The target is FliJ, a small helical protein of the bacterial flagellar export apparatus. The site is a stretch of its long helices, where aromatic and aliphatic side chains lie among charged and polar ones.

Target sequence: MQKSPISTLIELAEKNSDEAAKRLGKTIHAHEETEKQLQLLLQYRDDYQQRFQDGAAKGLSAAQYGNFISFICKLDGAVDGQKQVVRDAEYKITMARTVWQESEKKRLSYNTLHGRTQTALQKKEAKRDQKNTDEHAARSFFYKR

The starting design, a 63-residue minibinder: DVEELLRRLADGDPRLAENARAFYEYFPRPIDPERAVPLILRAQGAGITPEEFAEAARFLREQ

The two are predicted to dock like this:
């Protein structure tokens, strides 16, 4: 049995919306993970820097100071790289959200059309039913005895 | 588990496993292995060697 055209469009729109929502959810989760990774890098860097400052108050060799500068510069580079990963993940959320919003607009428009069609059919059925009920009541009244 | 993570890393990249061990020797709390690997790779990509991680960890233990 063939489905109506509007029923087929609704099913396709719902499938597309579900797929878009799942992709959006994946981008949100990926972004959360990149943020957690950035926070861990910052914690590692901040802890190292603080302990180095505490050690420096007791006196450090020129070699130790040079090693610190080299390491913290590289660690800052790692932090900057991770910040870019976070920004890329944010952009992916924005793109996935746009796709989902467009799929939702289509789904809602088809459901609105379907609702108008069903309401029109219900109004026609109610008019027929009321007419039939009025005719039945008239017959019943006529045959009262 | 850290030891299981290190075993898996050693099978694929022994240098990465060395970095991971030095990283975990320093880091004050256990972290989820799935989160630790990307951090170690990021640091490795920034040019931090296993030897530099080990030196940083040694310095911190001595403070």
């Amino acid at each position: 049995m063939q489905k109506s055209p509007i029923s087929t469009l609704i099913e396709l729109a719902e499938k597309n919306s579900d797929e878009a929502a799942k992709r959006l959810g994946k981008t949100i989760h990926a972004h959360e993970e990149t943020e957690k990774q950035l926070q861990l890098l910052l914690q590692y860097r901040d802890d190292y820097q603080q302990r180095f400052q505490d050690g420096a108050a007791k006196g450090l060799s020129a070699a130790q100071y040079g090693n610190f500068i080299s390491f913290i510069c590289k660690l800052d580079g790692a932090v900057d790289g991770q910040k870019q990963v976070v920004r890329d993940a944010e952009y992916k959320i924005t793109m996935a959200r746009t796709v989902w919003q467009e799929s939702e607009k289509k789904r809602l428009s088809y459901n609105t059309l379907h609702g108008r069609t069903q309401t029109a059919l219900q109004k026609k059925e109610a008019k027929r039913d009321q007419k039939n009920t009025d005719e039945h009541a008239a017959r019943s009244f006529f045959y009262k005895r | 588990d850290v030891e299981e993570l290190l075993r898996r890393l050693a099978d694929g990249d022994p240098r990465l496993a060395e970095n991971a061990r030095a990283f975990y020797e320093y880091f004050p709390r256990p972290i989820d292995p799935e989160r630790a690997v990307p951090l170690i790779l990021r640091a490795q990509g920034a040019g931090i060697t296993p030897e530099e991680f080990a030196e940083a960890a040694r310095f911190l233990r001595e403070q």

All structures and binding effects here come from computer prediction, not measurement. Each round changes the template, the best design so far, and is compared with it. Changes are always in the binder, and FliJ residues are marked as the target's.

## Round 1: P38A and L39A

Both positions are in the binder's third helix. P38 rests against target Q37, and L39 against target Q37, L40 and L41. With alanine at both, the modelled interface deteriorates, and the template stays. The variant cannot be placed reliably on the target. Losing the leucine's nonpolar bulk is a plausible cause, though the pair is not separated here.

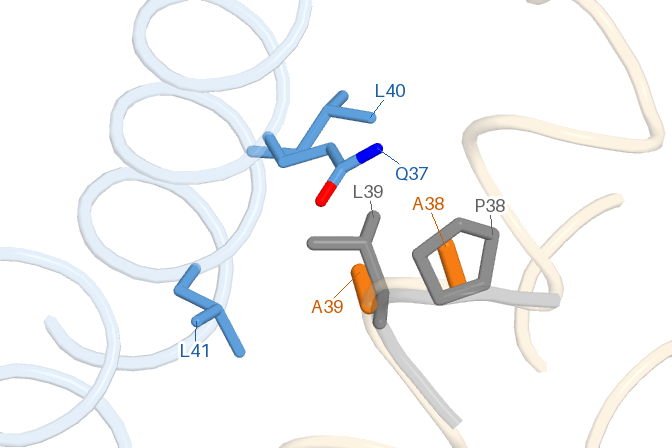
L39A and P38A beside target Q37, L40 and L41, with old side chains gray, new ones orange and target residues blue. Only one of the repeated predictions is pictured each time, with dashes for its possible hydrogen bonds; the text follows the consensus of the predictions, so the two can differ.

## Round 2: A43M

A43, further along that helix, only grazes target A78. Predicted affinity is higher with methionine, and A43M enters the template. The longer side chain reaches target L41 and L75, probably filling a hydrophobic space that alanine leaves empty.

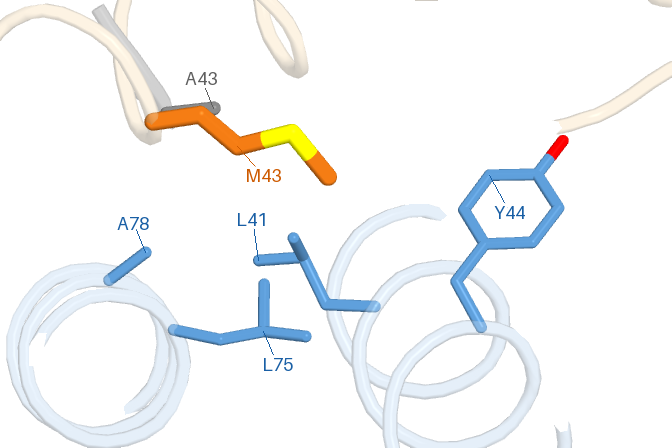
A43M with target L41, Y44, L75 and A78.

## Round 3: R35L and P38A

Binder R35 forms a salt bridge with target E33, hydrogen-bonds through backbone with Q37 and leans on L40, but also sits near the like-charged K36. Binder P38 now scarcely meets target Q37. Computed binding goes up sharply, and both changes are kept.

L35 lies against target Q37 and L40, A38 has no lasting contact, and binder Y26 gains a hydrogen bond to target D47. Nonpolar packing without charge repulsion may be worth more than the salt bridge, although the alanine could share the credit.

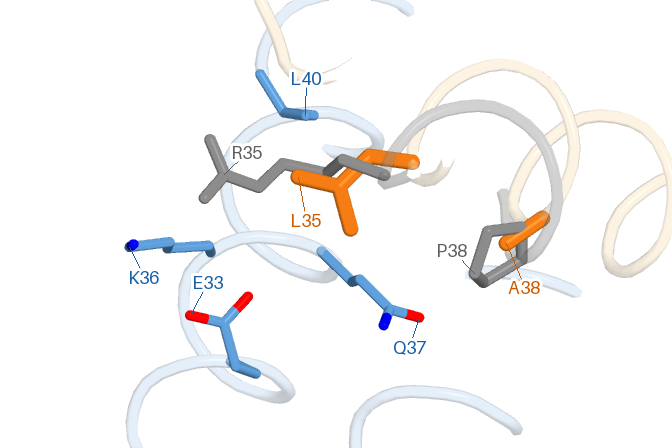
R35L and P38A with target E33, K36, Q37 and L40.

## Round 4: F27Y and L60Q

Binder F27, in a loop, touches target L40 and Q43. Binder L60, in the fourth helix, lies against target Y44, Y48 and R51, with a backbone hydrogen bond to R51. Predicted affinity is lower, so neither change is adopted.

Y27 shifts to target Y44 and hydrogen-bonds to D47, while binder Y26 loses its own bond to D47. Q60 keeps target Y48 and R51 but leaves Y44. Either shift could be costly.

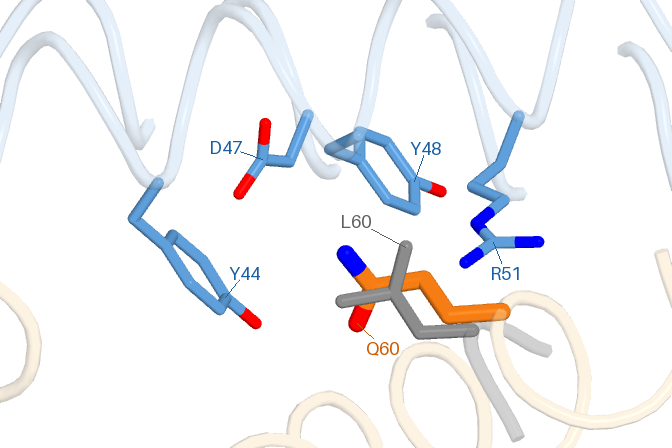
L60Q with target Y44, D47, Y48 and R51.

## Round 5: F27Y

The same tyrosine now comes alone, adding a hydroxyl to the ring that touches target L40 and Q43. The modelled interface deteriorates badly, and the template keeps F27.

Again Y27 abandons those partners for target Y44 and D47, and binder Y26 loses D47. The new hydrogen bond seems merely to replace an existing one, at the price of hydrophobic packing. Since the loss is smaller in round 4, L60Q appears to soften it.

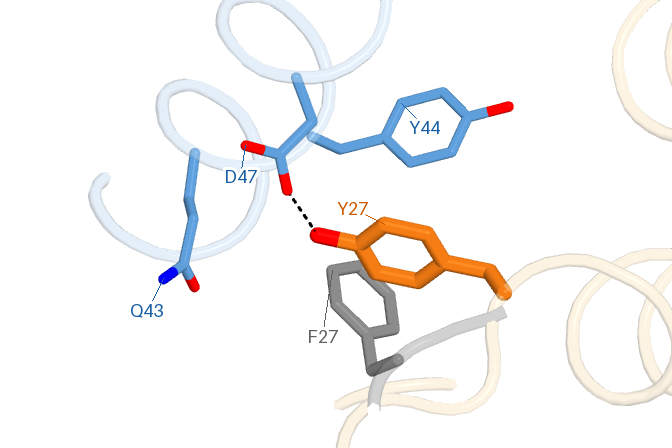
F27Y with target Q43, Y44 and D47, the old binder laid onto the new pose.

## Round 6: R42S

Binder R42, in the third helix, lies against target Q82 and hydrogen-bonds to it. With serine, computed binding goes down steeply, and R42 stays. S42 only brushes target Q37, L41 and A78. It can form hydrogen bonds, but is apparently too short to reach Q82.

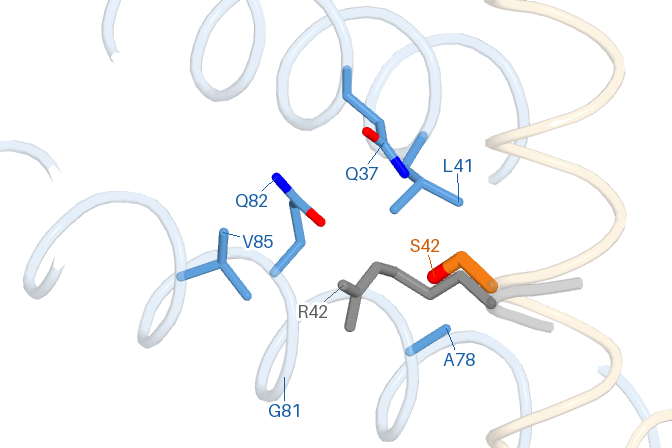
R42S with target Q37, L41, A78, G81, Q82 and V85.

## Round 7: F27Y, R42S and L60Q

These changes together replace the binder's contacts from F27 to target L40 and Q43, from R42 to Q82, and from L60 to Y44, Y48 and R51. Predicted affinity is lower, and the template is unchanged.

Y27 and S42 make only glancing contacts, but Q60 holds the leucine's partners and adds a hydrogen bond to target Y44. The loss is milder than with F27Y or R42S alone, again suggesting that glutamine compensates.

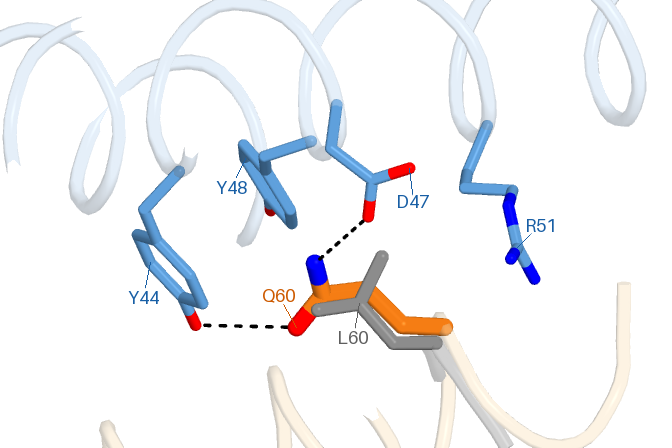
L60Q with target Y44, D47, Y48 and R51.

## Round 8: F23L, A57I and L60Q

Binder F23, in the second helix, rests on target Y44, which A57 in the fourth hardly reaches. Binder L60 covers target Y44, Y48 and R51. The modelled interface improves, and all three changes join the template.

L23 and I57 meet the target much as their predecessors do. Q60 preserves the leucine's packing while hydrogen-bonding to target Y44 and D47. An amide suits this mix of rings and polar groups, making Q60 a likely contributor, though its share is not isolated.

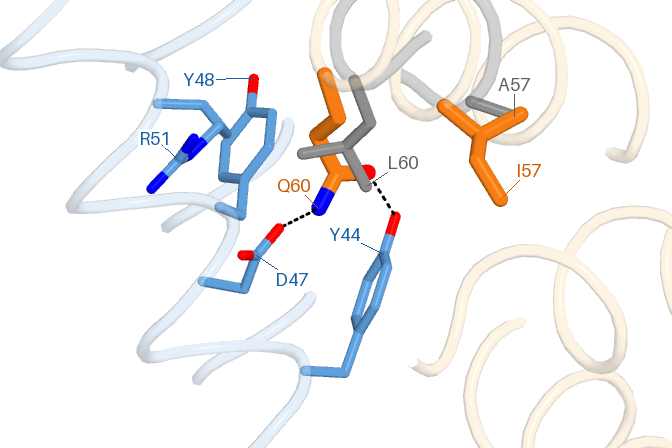
L60Q and A57I with target Y44, D47, Y48 and R51.

## Round 9: L23I, I48N and E55Y

Binder L23 touches target Y44, the loop residue I48 sits on target F71 and K74, and binder E55 skims target N67. Computed binding drops heavily, and none of the changes is kept. No dependable pose emerges. Polar asparagine against the target's F71 ring is one suspect, but the other changes may contribute.

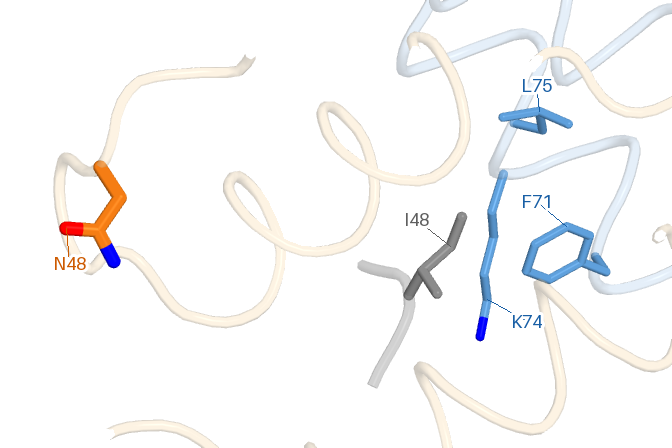
I48N with target F71, K74 and L75, the variant laid onto the earlier design's pose.

## Round 10: R42P and I48V

Binder R42 now rests on target A78 while bonding to Q82, and I48 contacts target F71 and K74. Predicted affinity is much lower, so the template stands.

V48 keeps the isoleucine's partners, whereas P42 is only faintly in contact with target L41, A78 and Q82. Proline is the likelier cause, since it cannot donate a hydrogen bond and tends to distort a helix.

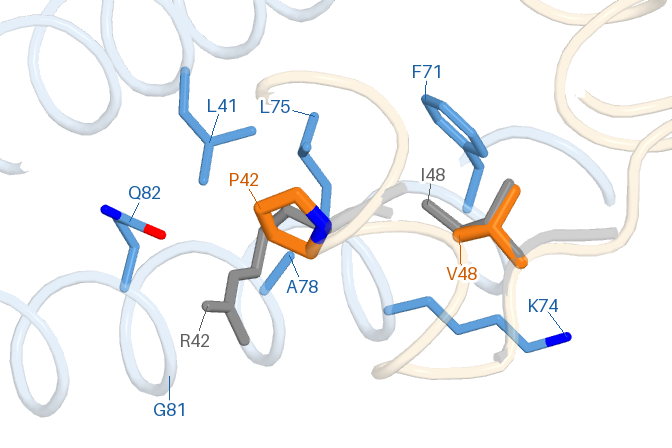
R42P and I48V with target L41, F71, K74, A78 and Q82.

## Round 11: F27H

In this template, binder F27 lies against target L40. With histidine, the modelled interface deteriorates, and phenylalanine remains. H27 lets go of target L40 and just grazes Y44, and binder L35 loses L40 too. As with tyrosine, a more polar ring seems a poor partner for that leucine.

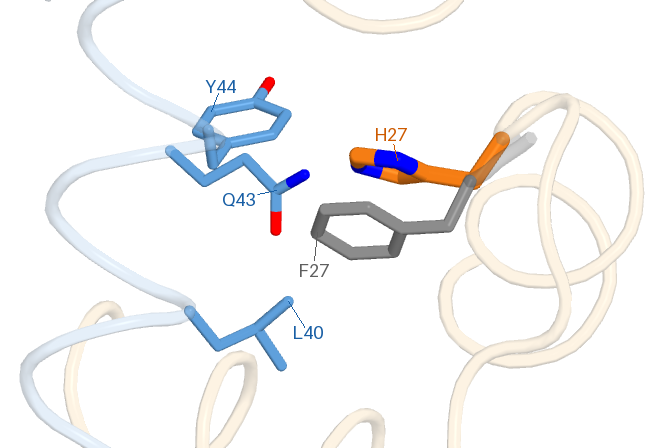
F27H with target L40, Q43 and Y44.

## Round 12: I48E and E52S

Binder I48 covers target F71 and K74, and binder E52 forms a salt bridge with the same lysine. Computed binding goes down a long way, and both changes are discarded. The variant has no trustworthy placement. Glutamate at 48 might pair with target K74, but it would put a charge beside F71 while serine gives up the existing bridge. Either could explain the loss.

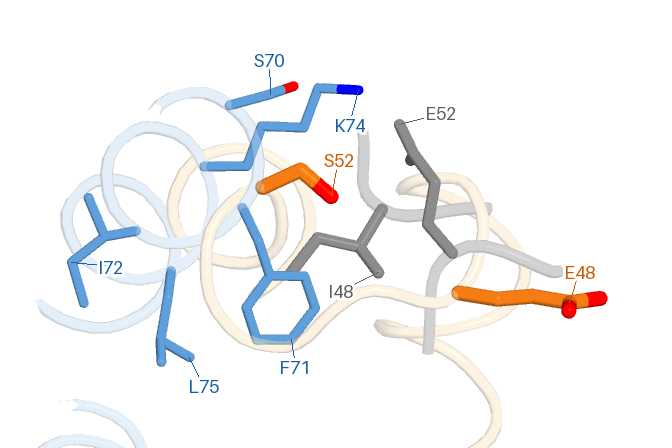
I48E and E52S with target S70, F71, K74 and L75, the variant laid onto the earlier design's pose.

## Round 13: A10Q and Q60L

Binder A10, in the first helix, has no lasting contact with the target. Binder Q60 bonds to target Y44 and D47 and lies against Y44, Y48 and R51. Predicted affinity is far lower, and the template is retained.

Leucine keeps the packing and regains a backbone bond to target R51, but cannot make the amide's hydrogen bonds. This fits the earlier signs favoring glutamine, although Q10, still away from the target, might affect the binder's fold.

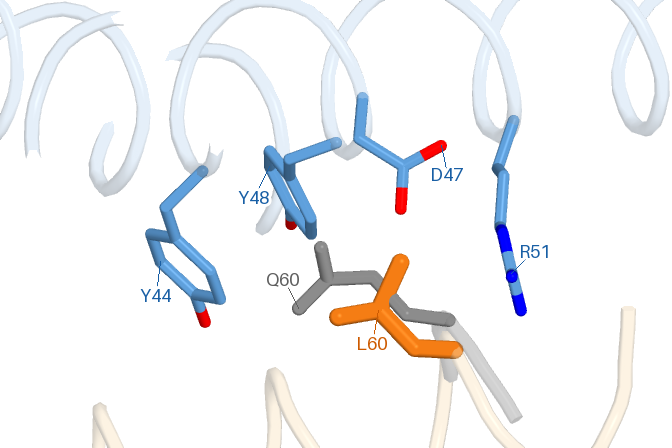
Q60L with target Y44, D47, Y48 and R51.

## Round 14: I48V

Valine alone now replaces the isoleucine on target F71 and K74. Computed binding is essentially unchanged, and the template keeps I48. V48 touches the same residues, so a slightly smaller branched hydrophobe seems sufficient. That points to proline as the problem in round 10.

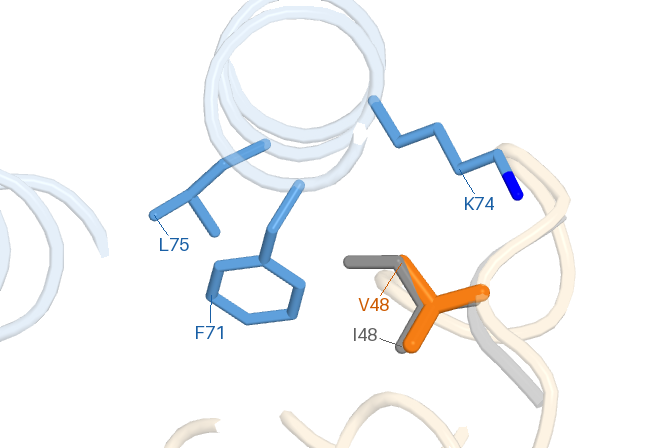
I48V with target F71, K74 and L75.

## Round 15: R42H

Histidine replaces the arginine that rests on target A78 and bonds to Q82. The modelled interface deteriorates severely, and R42 is retained. H42 makes only slight contact with target A78, Q82 and V85, and binder Q60 loses its bond to target D47. Like serine and proline, histidine probably lacks the reach needed here.

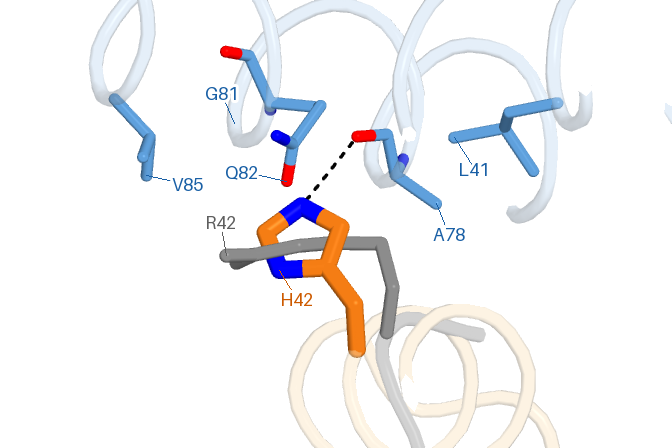
R42H with target A78, G81, Q82 and V85.

## Round 16: R42Y and F59L

Binder R42 engages target A78 and Q82, while binder F59, in the fourth helix, lies against target R51, F52 and the target's own L60. Predicted affinity falls sharply, leaving the template as it is. No reliable pose is found. A rigid ring may be a poor substitute for flexible arginine, but the smaller side chain at 59 could also matter.

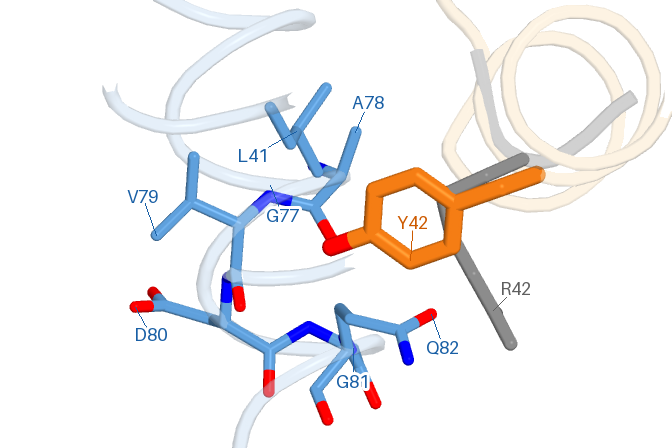
R42Y with target L41, A78, G81 and Q82, the variant laid onto the earlier design's pose.

## Round 17: L23I and F59Y

Binder L23 meets target Y44, and binder F59 meets target R51, F52 and L60. Computed binding stays about level, and the changes are not adopted.

I23 still touches target Y44. Y59 keeps target R51 and F52 and hydrogen-bonds to the R51 backbone, but leaves target L60, while binder Q63 loses its bond to the backbone of target G55. Gains and losses may cancel.

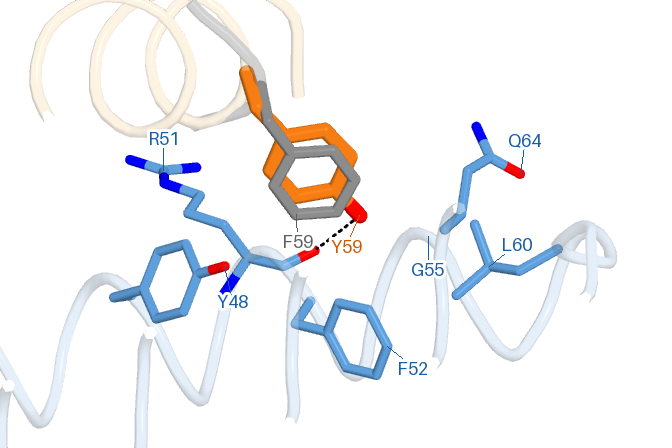
F59Y with target R51, F52, G55 and L60.

## The resulting design

The best design overall is the template from round 8, carrying F23L, R35L, P38A, A43M, A57I and L60Q. Its interface is modelled with confidence, and its predicted affinity is far higher than the starting design's.

Final sequence: DVEELLRRLADGDPRLAENARALYEYFPRPIDPELAVALILRMQGAGITPEEFAEAIRFQREQ

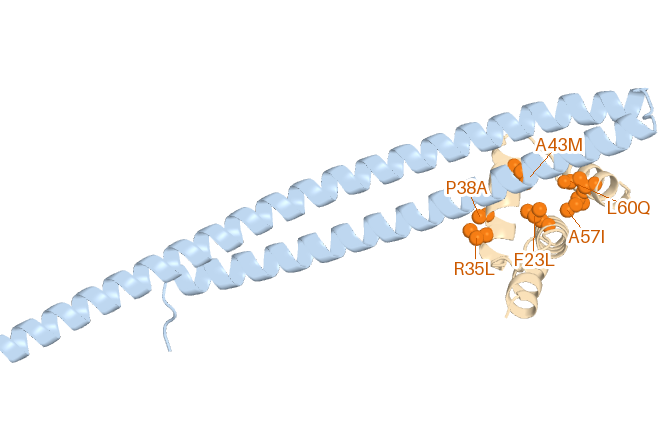
The whole final complex, with the target pale blue, the binder pale orange and side chains that differ from the start as orange spheres.

## What FliJ wants from a binder

The predictions favor nonpolar side chains over the target's L40, L41 and L75, supplied by binder F27, L35, L39 and M43. Methionine at 43 is the clearest single gain. They also favor a branched hydrophobe at 48, isoleucine or valine, against target F71 and K74. An aliphatic residue at 23 on target Y44 and an aromatic one at 59 on target R51 and F52 are compatible with the modelled interface.

Around this packing, the favored polar groups are those that reach a specific partner: binder R42 to target Q82, Q60 to target Y44 and D47, Y26 to target D47, and E52 to target K74. Support is strongest for R42, since Q60 and E52 are only changed alongside other residues and Y26 is never changed.

The predictions argue against polar rings at 27 and against replacing R42 with a short or cyclic side chain. Less certainly, they disfavor trimming L39, putting a polar residue at 48, or placing a positive charge at 35 beside target K36. A new hydrogen bond appears most useful when the packing around it survives.